# Changing a nanobody's interface with a sigma-70 region 4 protein

The target is an RNA polymerase sigma-70 region 4 domain-containing protein from Enterococcaceae.

Target sequence: MLKDNGRYSLSEIEFCLKNKSVLQQRAEATGNMSATVETVIDAENCLSKANLTANQSVVLQLRWLYNFTLKECGNILGVSVEAVRQSENSAKIKIQKVLDVWNEELLING

Starting nanobody, numbered sequentially along the chain: EVQLVESGGGLVQAGGSLRLSCAASGSSGSFDFSRWYRQAPGKQRELVASITKGGDTDYVDSVKGRFTISRDNAENTLYLQMNSLKPEDTAVYYCWDFILGGTIRDYWGQGTQVTVSS

Predicted complex (target, then binder):
């Protein structure tokens, strides 16, 4: 489901990436190139533009793409739950900066 | 190339036991995280059990106390011991292995059928 003005919130980006496989399976089963599939593509583009560090990128892949819990990520990475949480939060700040730029561009051009 | 091959499935009476194996071949190295999933006809694939490289396990509530996930690191083989089997455990069981390397990778097995009769 695309927003009318093309703006996304951080929560929508997180939702789309966490539910990517379900959303893509539904689109493939119906043969429908829905607004939801386009939102997943936009979310991936947002993530690619966020300039995440290597650690931040790994944490988001584990947390959002693979849906590991904070505890599971900590076990996999050999760090504390708090370190995982902090890295995820720092990545979210970078993603929000991309969204802020996109929103400002829409206001200026709109 | 890594290939995951499940075995040990079959037909078993309710109350019986099966031990599933998932052998990895190829140049995979050690797996950092492993899971068993299952998919009954007409249902979505669901998580059954997980195990970390360090041996920490977790289970879906419906199998706790009946199923045990384990791994033999020397043989690079994942196991699921299934006891006190019920007809609702009937499904295709898939292993899933995860590697945190320079590039994150995961692998799926092709599945093994478990059928539990009344």
């Amino acid at each position: 489901m695309l927003k009318d003005n093309g703006r996304y919130s951080l929560s929508e980006i997180e939702f789309c990436l966490k539910n990517k496989s379900v959303l893509q399976q539904r689109a493939e089963a119906t043969g429908n190139m829905s607004a939801t599939v386009e939102t997943v593509i936009d979310a991936e583009n947002c993530l690619s533009k966020a300039n995440l560090t290597a650690n931040q990128s790994v944490v988001l892949q584990l947390r959002w793409l693979y849906n590991f819990t904070l505890k599971e990520c900590g076990n996999i990475l050999g760090v504390s739950v708090e370190a995982v949480r902090q890295s995820e939060n720092s990545a979210k700040i970078k993603i929000q900066k991309v969204l802020d730029v996109w929103n400002e561009e829409l206001l200026i051009n709109g | 190339e890594v290939q995951l091959v499940e075995s040990g499935g079959g037909l078993v009476q309710a109350g019986g036991s099966l031990r599933l194996s998932c052998a990895a071949s190829g140049s995979s190295g050690s797996f950092d995280f492993s899971r068993w999933y299952r998919q009954a006809p007409g249902k979505q694939r669901e998580l059954v059990a997980s195990i970390t490289k360090g041996g920490d396990t977790d289970y879906v509530d419906s199998v706790k106390g009946r199923f045990t996930i384990s791994r033999d690191n020397a043989e690079n083989t994942l196991y699921l011991q299934m006891n006190s089997l019920k007809p609702e455990d009937t499904a295709v069981y898939y292993c899933w292995d995860f590697i945190l390397g320079g590039t994150i990778r995961d692998y799926w097995g092709q599945g093994t059928q478990v059928t539990v009769s009344s």

All structures here are computer models, and every effect on binding is predicted from them rather than measured.

## CDR2 and the CDR3 contacts with target Tyr66

The first step, Ser50→Val/Asp106→Glu, greatly weakens the predicted association relative to the starting design. Binder Ser50, in CDR2, only grazes target Glu72, whereas Asp106, in CDR3, lies against target Tyr66 and hydrogen-bonds to it. Glutamate keeps the charge but reaches one carbon farther, which may spoil that bond. The variant cannot be placed reliably on the target, and the two changes cannot be judged separately.

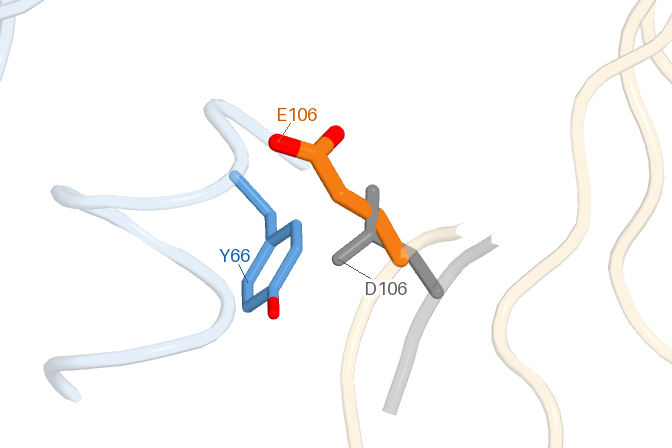
Asp106→Glu is laid onto the earlier design's pose beside target Tyr66, with the old side chain gray, the new one orange and the target blue. Dashes in these pictures mark polar contacts in a single prediction; the text follows the consensus of the predictions, so the two can differ.

When Ile104→Arg/Asp106→Glu is introduced into the starting design, modelled binding is much weaker. In CDR3, Ile104 rests against target Gln61 and Tyr66, where a long, charged arginine may fit poorly. No dependable pose emerges, however, and the glutamate shared with the previous step could account for part of the loss.

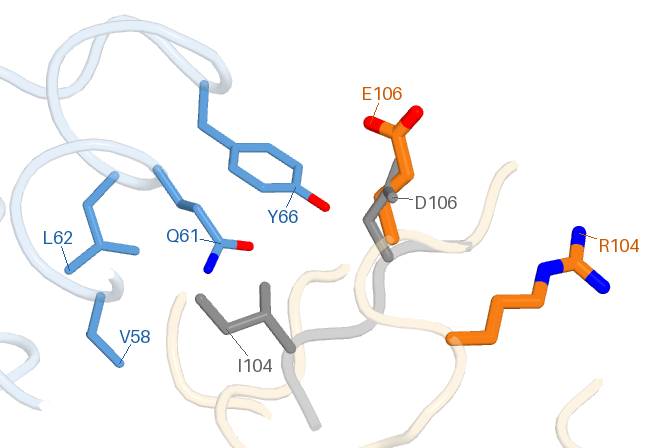
Ile104→Arg/Asp106→Glu is laid onto the earlier design's pose with target Val58, Gln61, Leu62 and Tyr66.

For Asp32→Glu/Ile104→Gly, the prediction is strongly unfavorable. Asp32, in CDR1, makes only a glancing contact with target Ile76. Glycine at binder position 104 removes the side chain that meets target Gln61 and Tyr66 and can loosen the loop. That seems the likelier cause, although the changes come together and the resulting pose is uncertain.

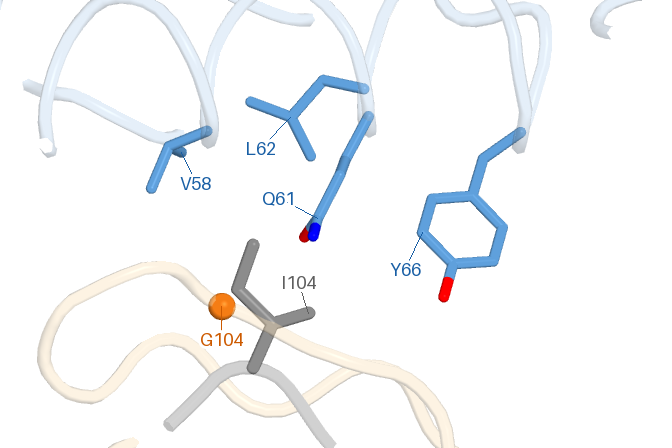
Ile104→Gly is shown with target Val58, Gln61, Leu62 and Tyr66.

## The aromatic cluster around target Phe68

Under Phe98→Trp, predicted affinity drops sharply. In the starting CDR3, Phe98 nestles among target Leu62, Tyr66, Phe68 and Ile76, a largely hydrophobic patch. The variant finds no convincing placement, suggesting that tryptophan's double ring is too bulky for this space despite its suitable chemistry.

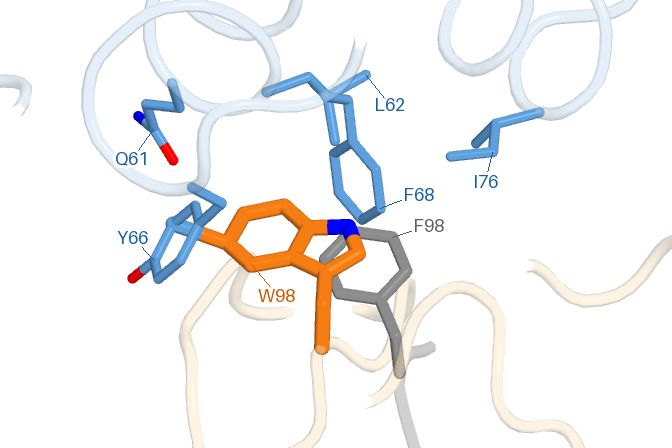
Phe98→Trp is shown with target Gln61, Leu62, Tyr66, Phe68 and Ile76.

Asp56→Thr/Phe98→Tyr greatly weakens computed binding. Asp56, in CDR2, only brushes target Asn75, while tyrosine at binder position 98 brings a hydroxyl to the hydrophobic patch. Extra bulk would fit the tryptophan result, and burying a hydroxyl without a partner is generally costly. With paired changes and no trustworthy pose, both explanations remain inferences. The starting design is still the best design so far.

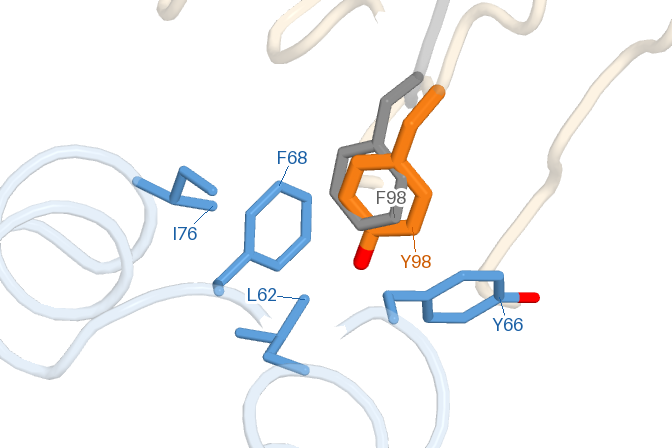
Phe98→Tyr is shown with target Leu62, Tyr66, Phe68 and Ile76.

Relative to the best design so far, Phe33→Tyr strengthens the predicted association. Phe33, in CDR1, lies against target Phe68, Glu72 and Ile76. Tyrosine keeps those contacts and adds a hydrogen bond to Glu72, although binder Phe98 loses touch with target Ile76. The benefit plausibly comes from preserving the ring while offering a hydroxyl to a nearby carboxylate. Tyr33 is carried forward.

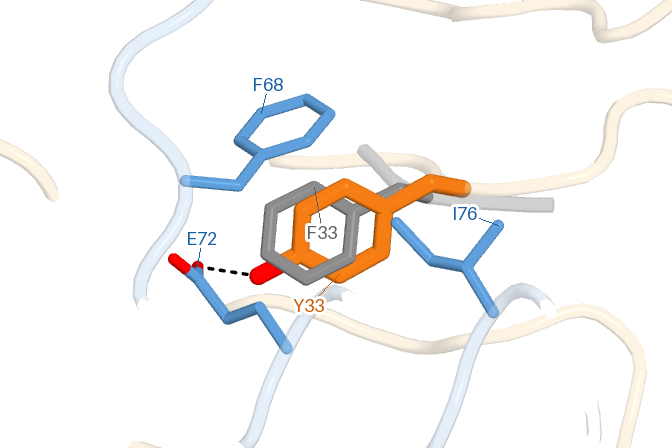
Phe33→Tyr is shown with target Phe68, Glu72 and Ile76.

When Trp96→Val is introduced into this new design, predicted binding is essentially unchanged. Trp96, in CDR3, contacts target Tyr66 and Phe68, whereas the smaller valine makes no lasting contact. Binder Tyr33 also loses its packing and hydrogen bond with target Glu72, and binder Phe98 leaves target Leu62.

These losses may be offset farther along CDR3, where Leu100 now meets target Val58 and Gly102 forms backbone hydrogen bonds to target Ser57 and Gln61. One change can thus redistribute contacts with no net benefit. Trp96 stays.

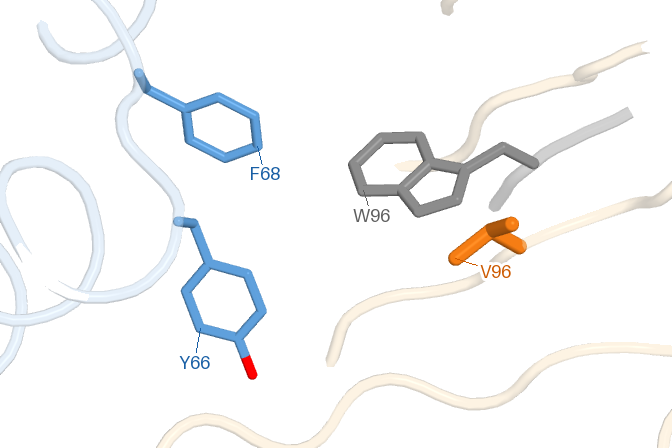
Trp96→Val is shown with target Tyr66 and Phe68.

## CDR3 along the target's helical surface

The next step is Phe98→Leu/Ile104→Val, and its predicted effect is favorable. Binder Phe98 touches target Leu62, Tyr66 and Phe68, of which leucine keeps only Tyr66. At binder position 104, valine retains isoleucine's contacts with target Gln61 and Tyr66, adds Val58, and forms backbone hydrogen bonds to Gln61 and Tyr66.

Nearby, binder Leu100 gains target Val58 and Leu62, and binder Gly102 gains a backbone hydrogen bond to target Gln61. In exchange, binder Tyr33 gives up its bond and packing with target Glu72, and binder Trp96 parts from target Phe68. Smaller hydrophobic side chains may let CDR3 settle closer to the helix, but neither change can be credited alone. Both join Tyr33 in the best design so far.

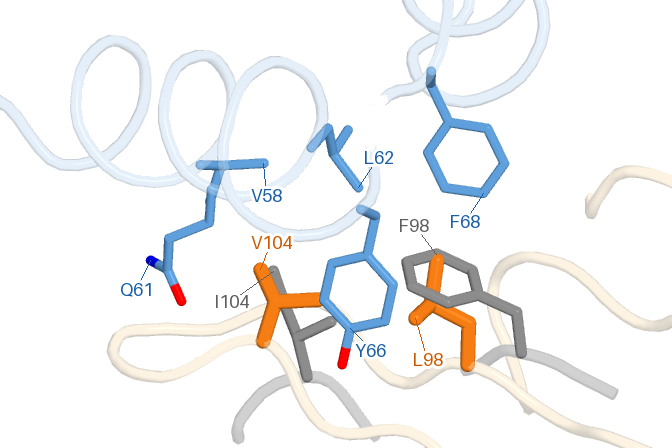
Phe98→Leu/Ile104→Val is shown with target Val58, Gln61, Leu62, Tyr66 and Phe68.

Under Asp106→Ala, computed affinity falls steeply. In the best design so far, binder Asp106 lies against target Tyr66 and makes both backbone and side-chain hydrogen bonds to it. Alanine preserves the packing and backbone bond but loses the side-chain bond, which suggests that the carboxylate contributes a great deal.

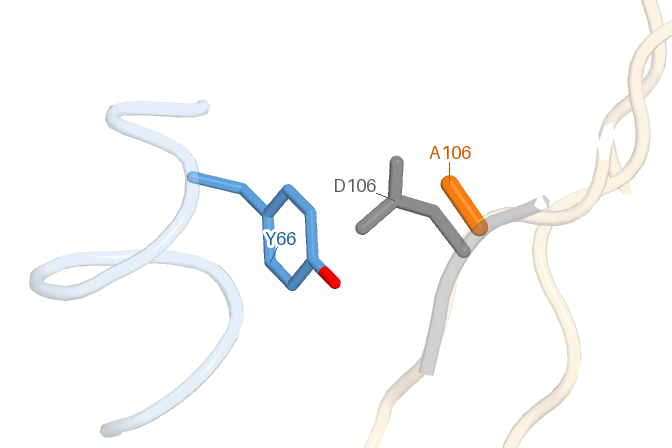
Asp106→Ala is shown with target Tyr66.

Gly102→Asn has no appreciable effect on predicted binding. Either residue at this CDR3 position makes a backbone hydrogen bond to target Gln61. The added amide finds no partner on the target, which probably explains why it matters so little. Gly102 is retained.

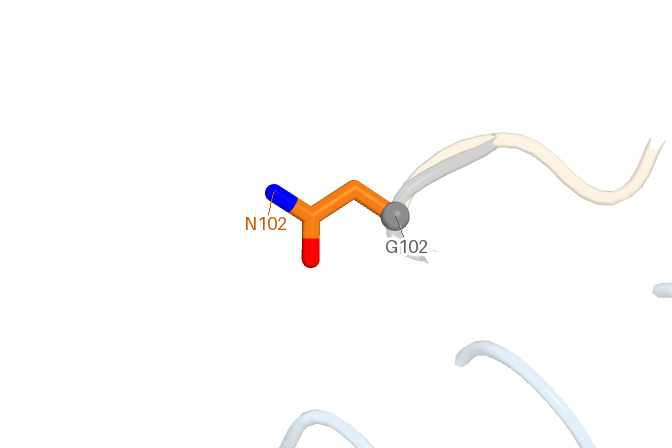
Gly102→Asn is shown with no target residue close enough to be drawn.

Compared with the best design so far, Asp106→Glu, now on its own, weakens the modelled association. Like alanine, glutamate keeps the packing and backbone bond with target Tyr66 but loses the side-chain bond. Binder Trp96 and Leu98 gain contact with target Phe68 without making up the difference. Negative charge alone appears insufficient, and aspartate's shorter reach probably positions it better.

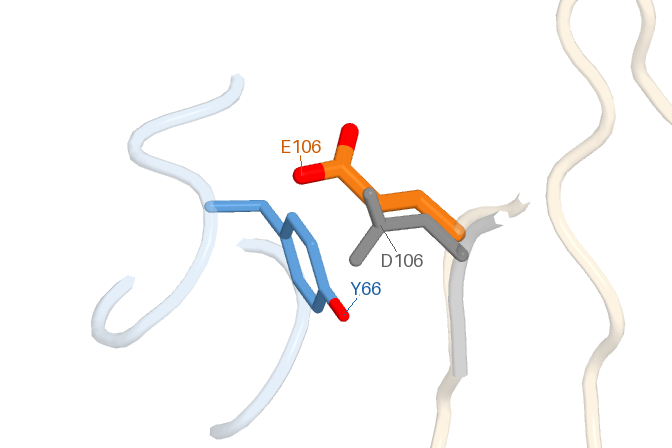
Asp106→Glu is shown with target Tyr66.

When Leu100→Phe/Asp106→Asn is introduced, binding is expected to be far weaker. At binder position 100, phenylalanine keeps leucine's contacts with target Val58, Leu62 and Ile76 and adds Leu77. Asparagine preserves aspartate's packing and hydrogen bonds with target Tyr66. The contacts therefore do not explain the loss. The missing charge or the larger ring could be responsible, but this step cannot tell them apart.

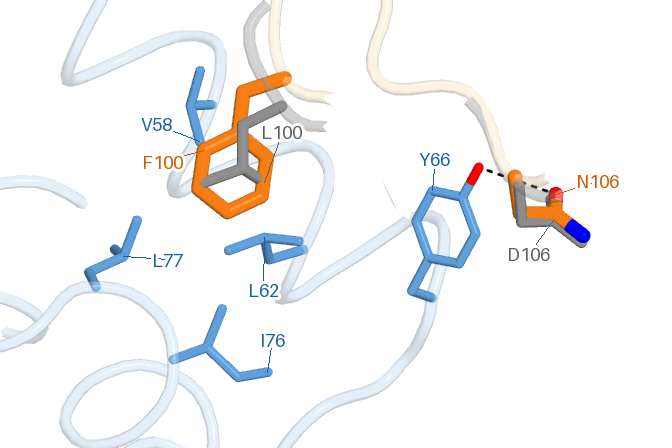
Leu100→Phe/Asp106→Asn is shown with target Val58, Leu62, Tyr66, Ile76 and Leu77.

For Asp106→Phe, the computed verdict is strongly unfavorable. Phenylalanine is bulky and uncharged, and it cannot reproduce aspartate's side-chain hydrogen bond to target Tyr66. Any of these differences could matter, and there is no reliable pose to distinguish them. The binder keeps Asp106.

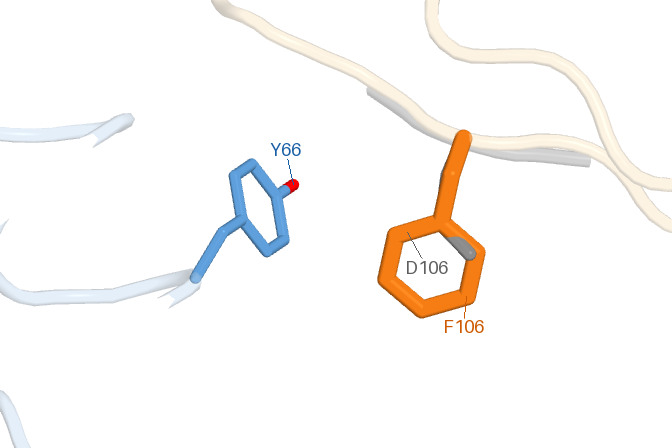
Asp106→Phe is shown with target Tyr66.

## CDR1 against target Phe68 and Ile76

With Tyr33→Val, predicted affinity goes down. Valine touches target Phe68 and Ile76, as tyrosine does. Binder Asp56 even gains a hydrogen bond to target Asn75, and binder Leu98 reaches target Phe68. These contacts do not account for the decline, though a small branched side chain may cover the same residues less fully than a ring.

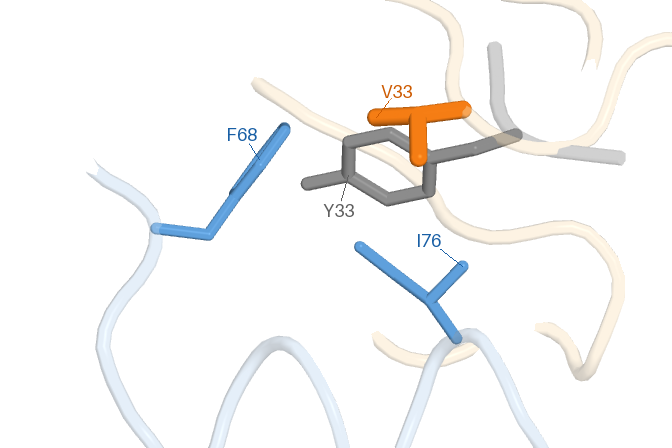
Tyr33→Val is shown with target Phe68 and Ile76.

Asp32→Glu/Tyr33→Val weakens modelled binding by a wide margin. Binder position 32 still only skims target Ile76, and position 33 still meets target Phe68 and Ile76. The differences lie in CDR3: Leu100 loses target Val58 and Leu62, and Gly102 loses its backbone bond to target Gln61, while Leu98 and Val104 gain target Phe68 and Leu62, respectively. The drop exceeds that for valine alone, so Glu32 seems to add a cost in this setting, perhaps by shifting how the loops sit.

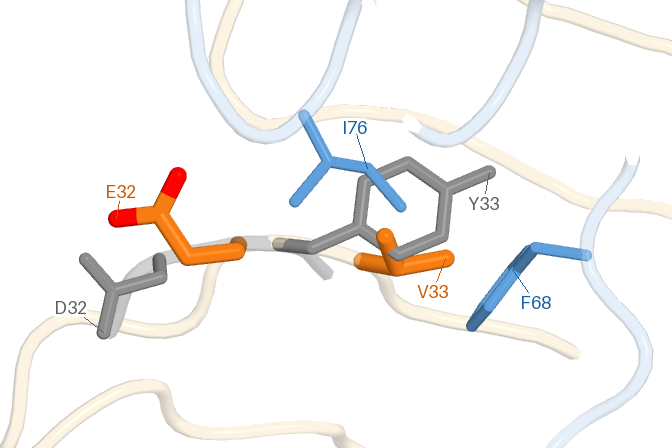
Asp32→Glu/Tyr33→Val is shown with target Phe68 and Ile76.

Relative to the best design so far, Tyr33→Lys greatly weakens the predicted association. Lysine keeps the contact with target Ile76 but loses Phe68, which binder Leu98 picks up. No salt bridge to target Glu72 appears. A flexible, charged chain is probably a poor substitute for a ring on this hydrophobic surface.

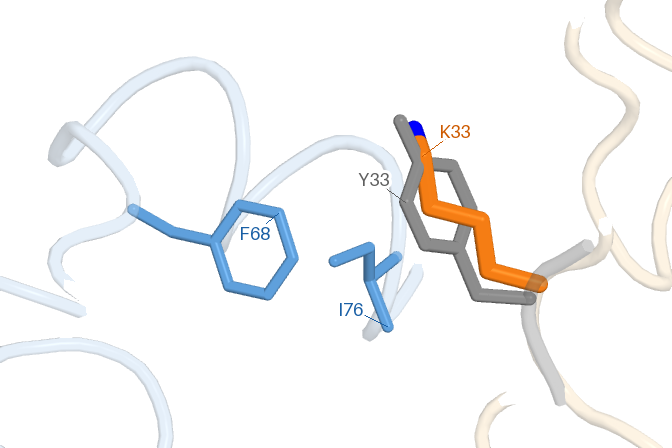
Tyr33→Lys is shown with target Phe68 and Ile76.

## The whole interface

The best design overall carries Phe33→Tyr/Phe98→Leu/Ile104→Val. It is predicted to bind far better than the starting nanobody, with moderate confidence in its modelled interface.

Final sequence: EVQLVESGGGLVQAGGSLRLSCAASGSSGSFDYSRWYRQAPGKQRELVASITKGGDTDYVDSVKGRFTISRDNAENTLYLQMNSLKPEDTAVYYCWDLILGGTVRDYWGQGTQVTVSS

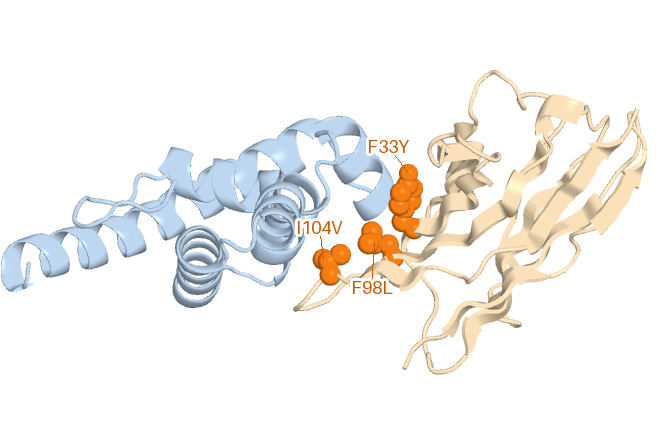
The whole final complex is shown with the target pale blue, the binder pale orange and the side chains that differ from the start as orange spheres.

Against this target, the predictions favor a CDR3 built around target Tyr66, which binder Trp96, Leu98, Val104 and Asp106 all touch. Aspartate is preferred at 106, apparently for its short, hydrogen-bonding carboxylate. Modest hydrophobic side chains at 98 and 104 are favored as a pair, alongside backbone hydrogen bonds to target Gln61 and Tyr66. Binder Leu100 covers target Val58, Leu62 and Ile76. In CDR1, position 33 does best with an aromatic ring, especially tyrosine, against target Phe68 and Ile76.

Valine at binder position 96 and asparagine at 102 are tolerated where tried, without predicted gain. The predictions argue against enlarging residue 98, putting valine or lysine at 33, or replacing Asp106. They also caution against arginine or glycine at 104, although that evidence comes only from paired changes.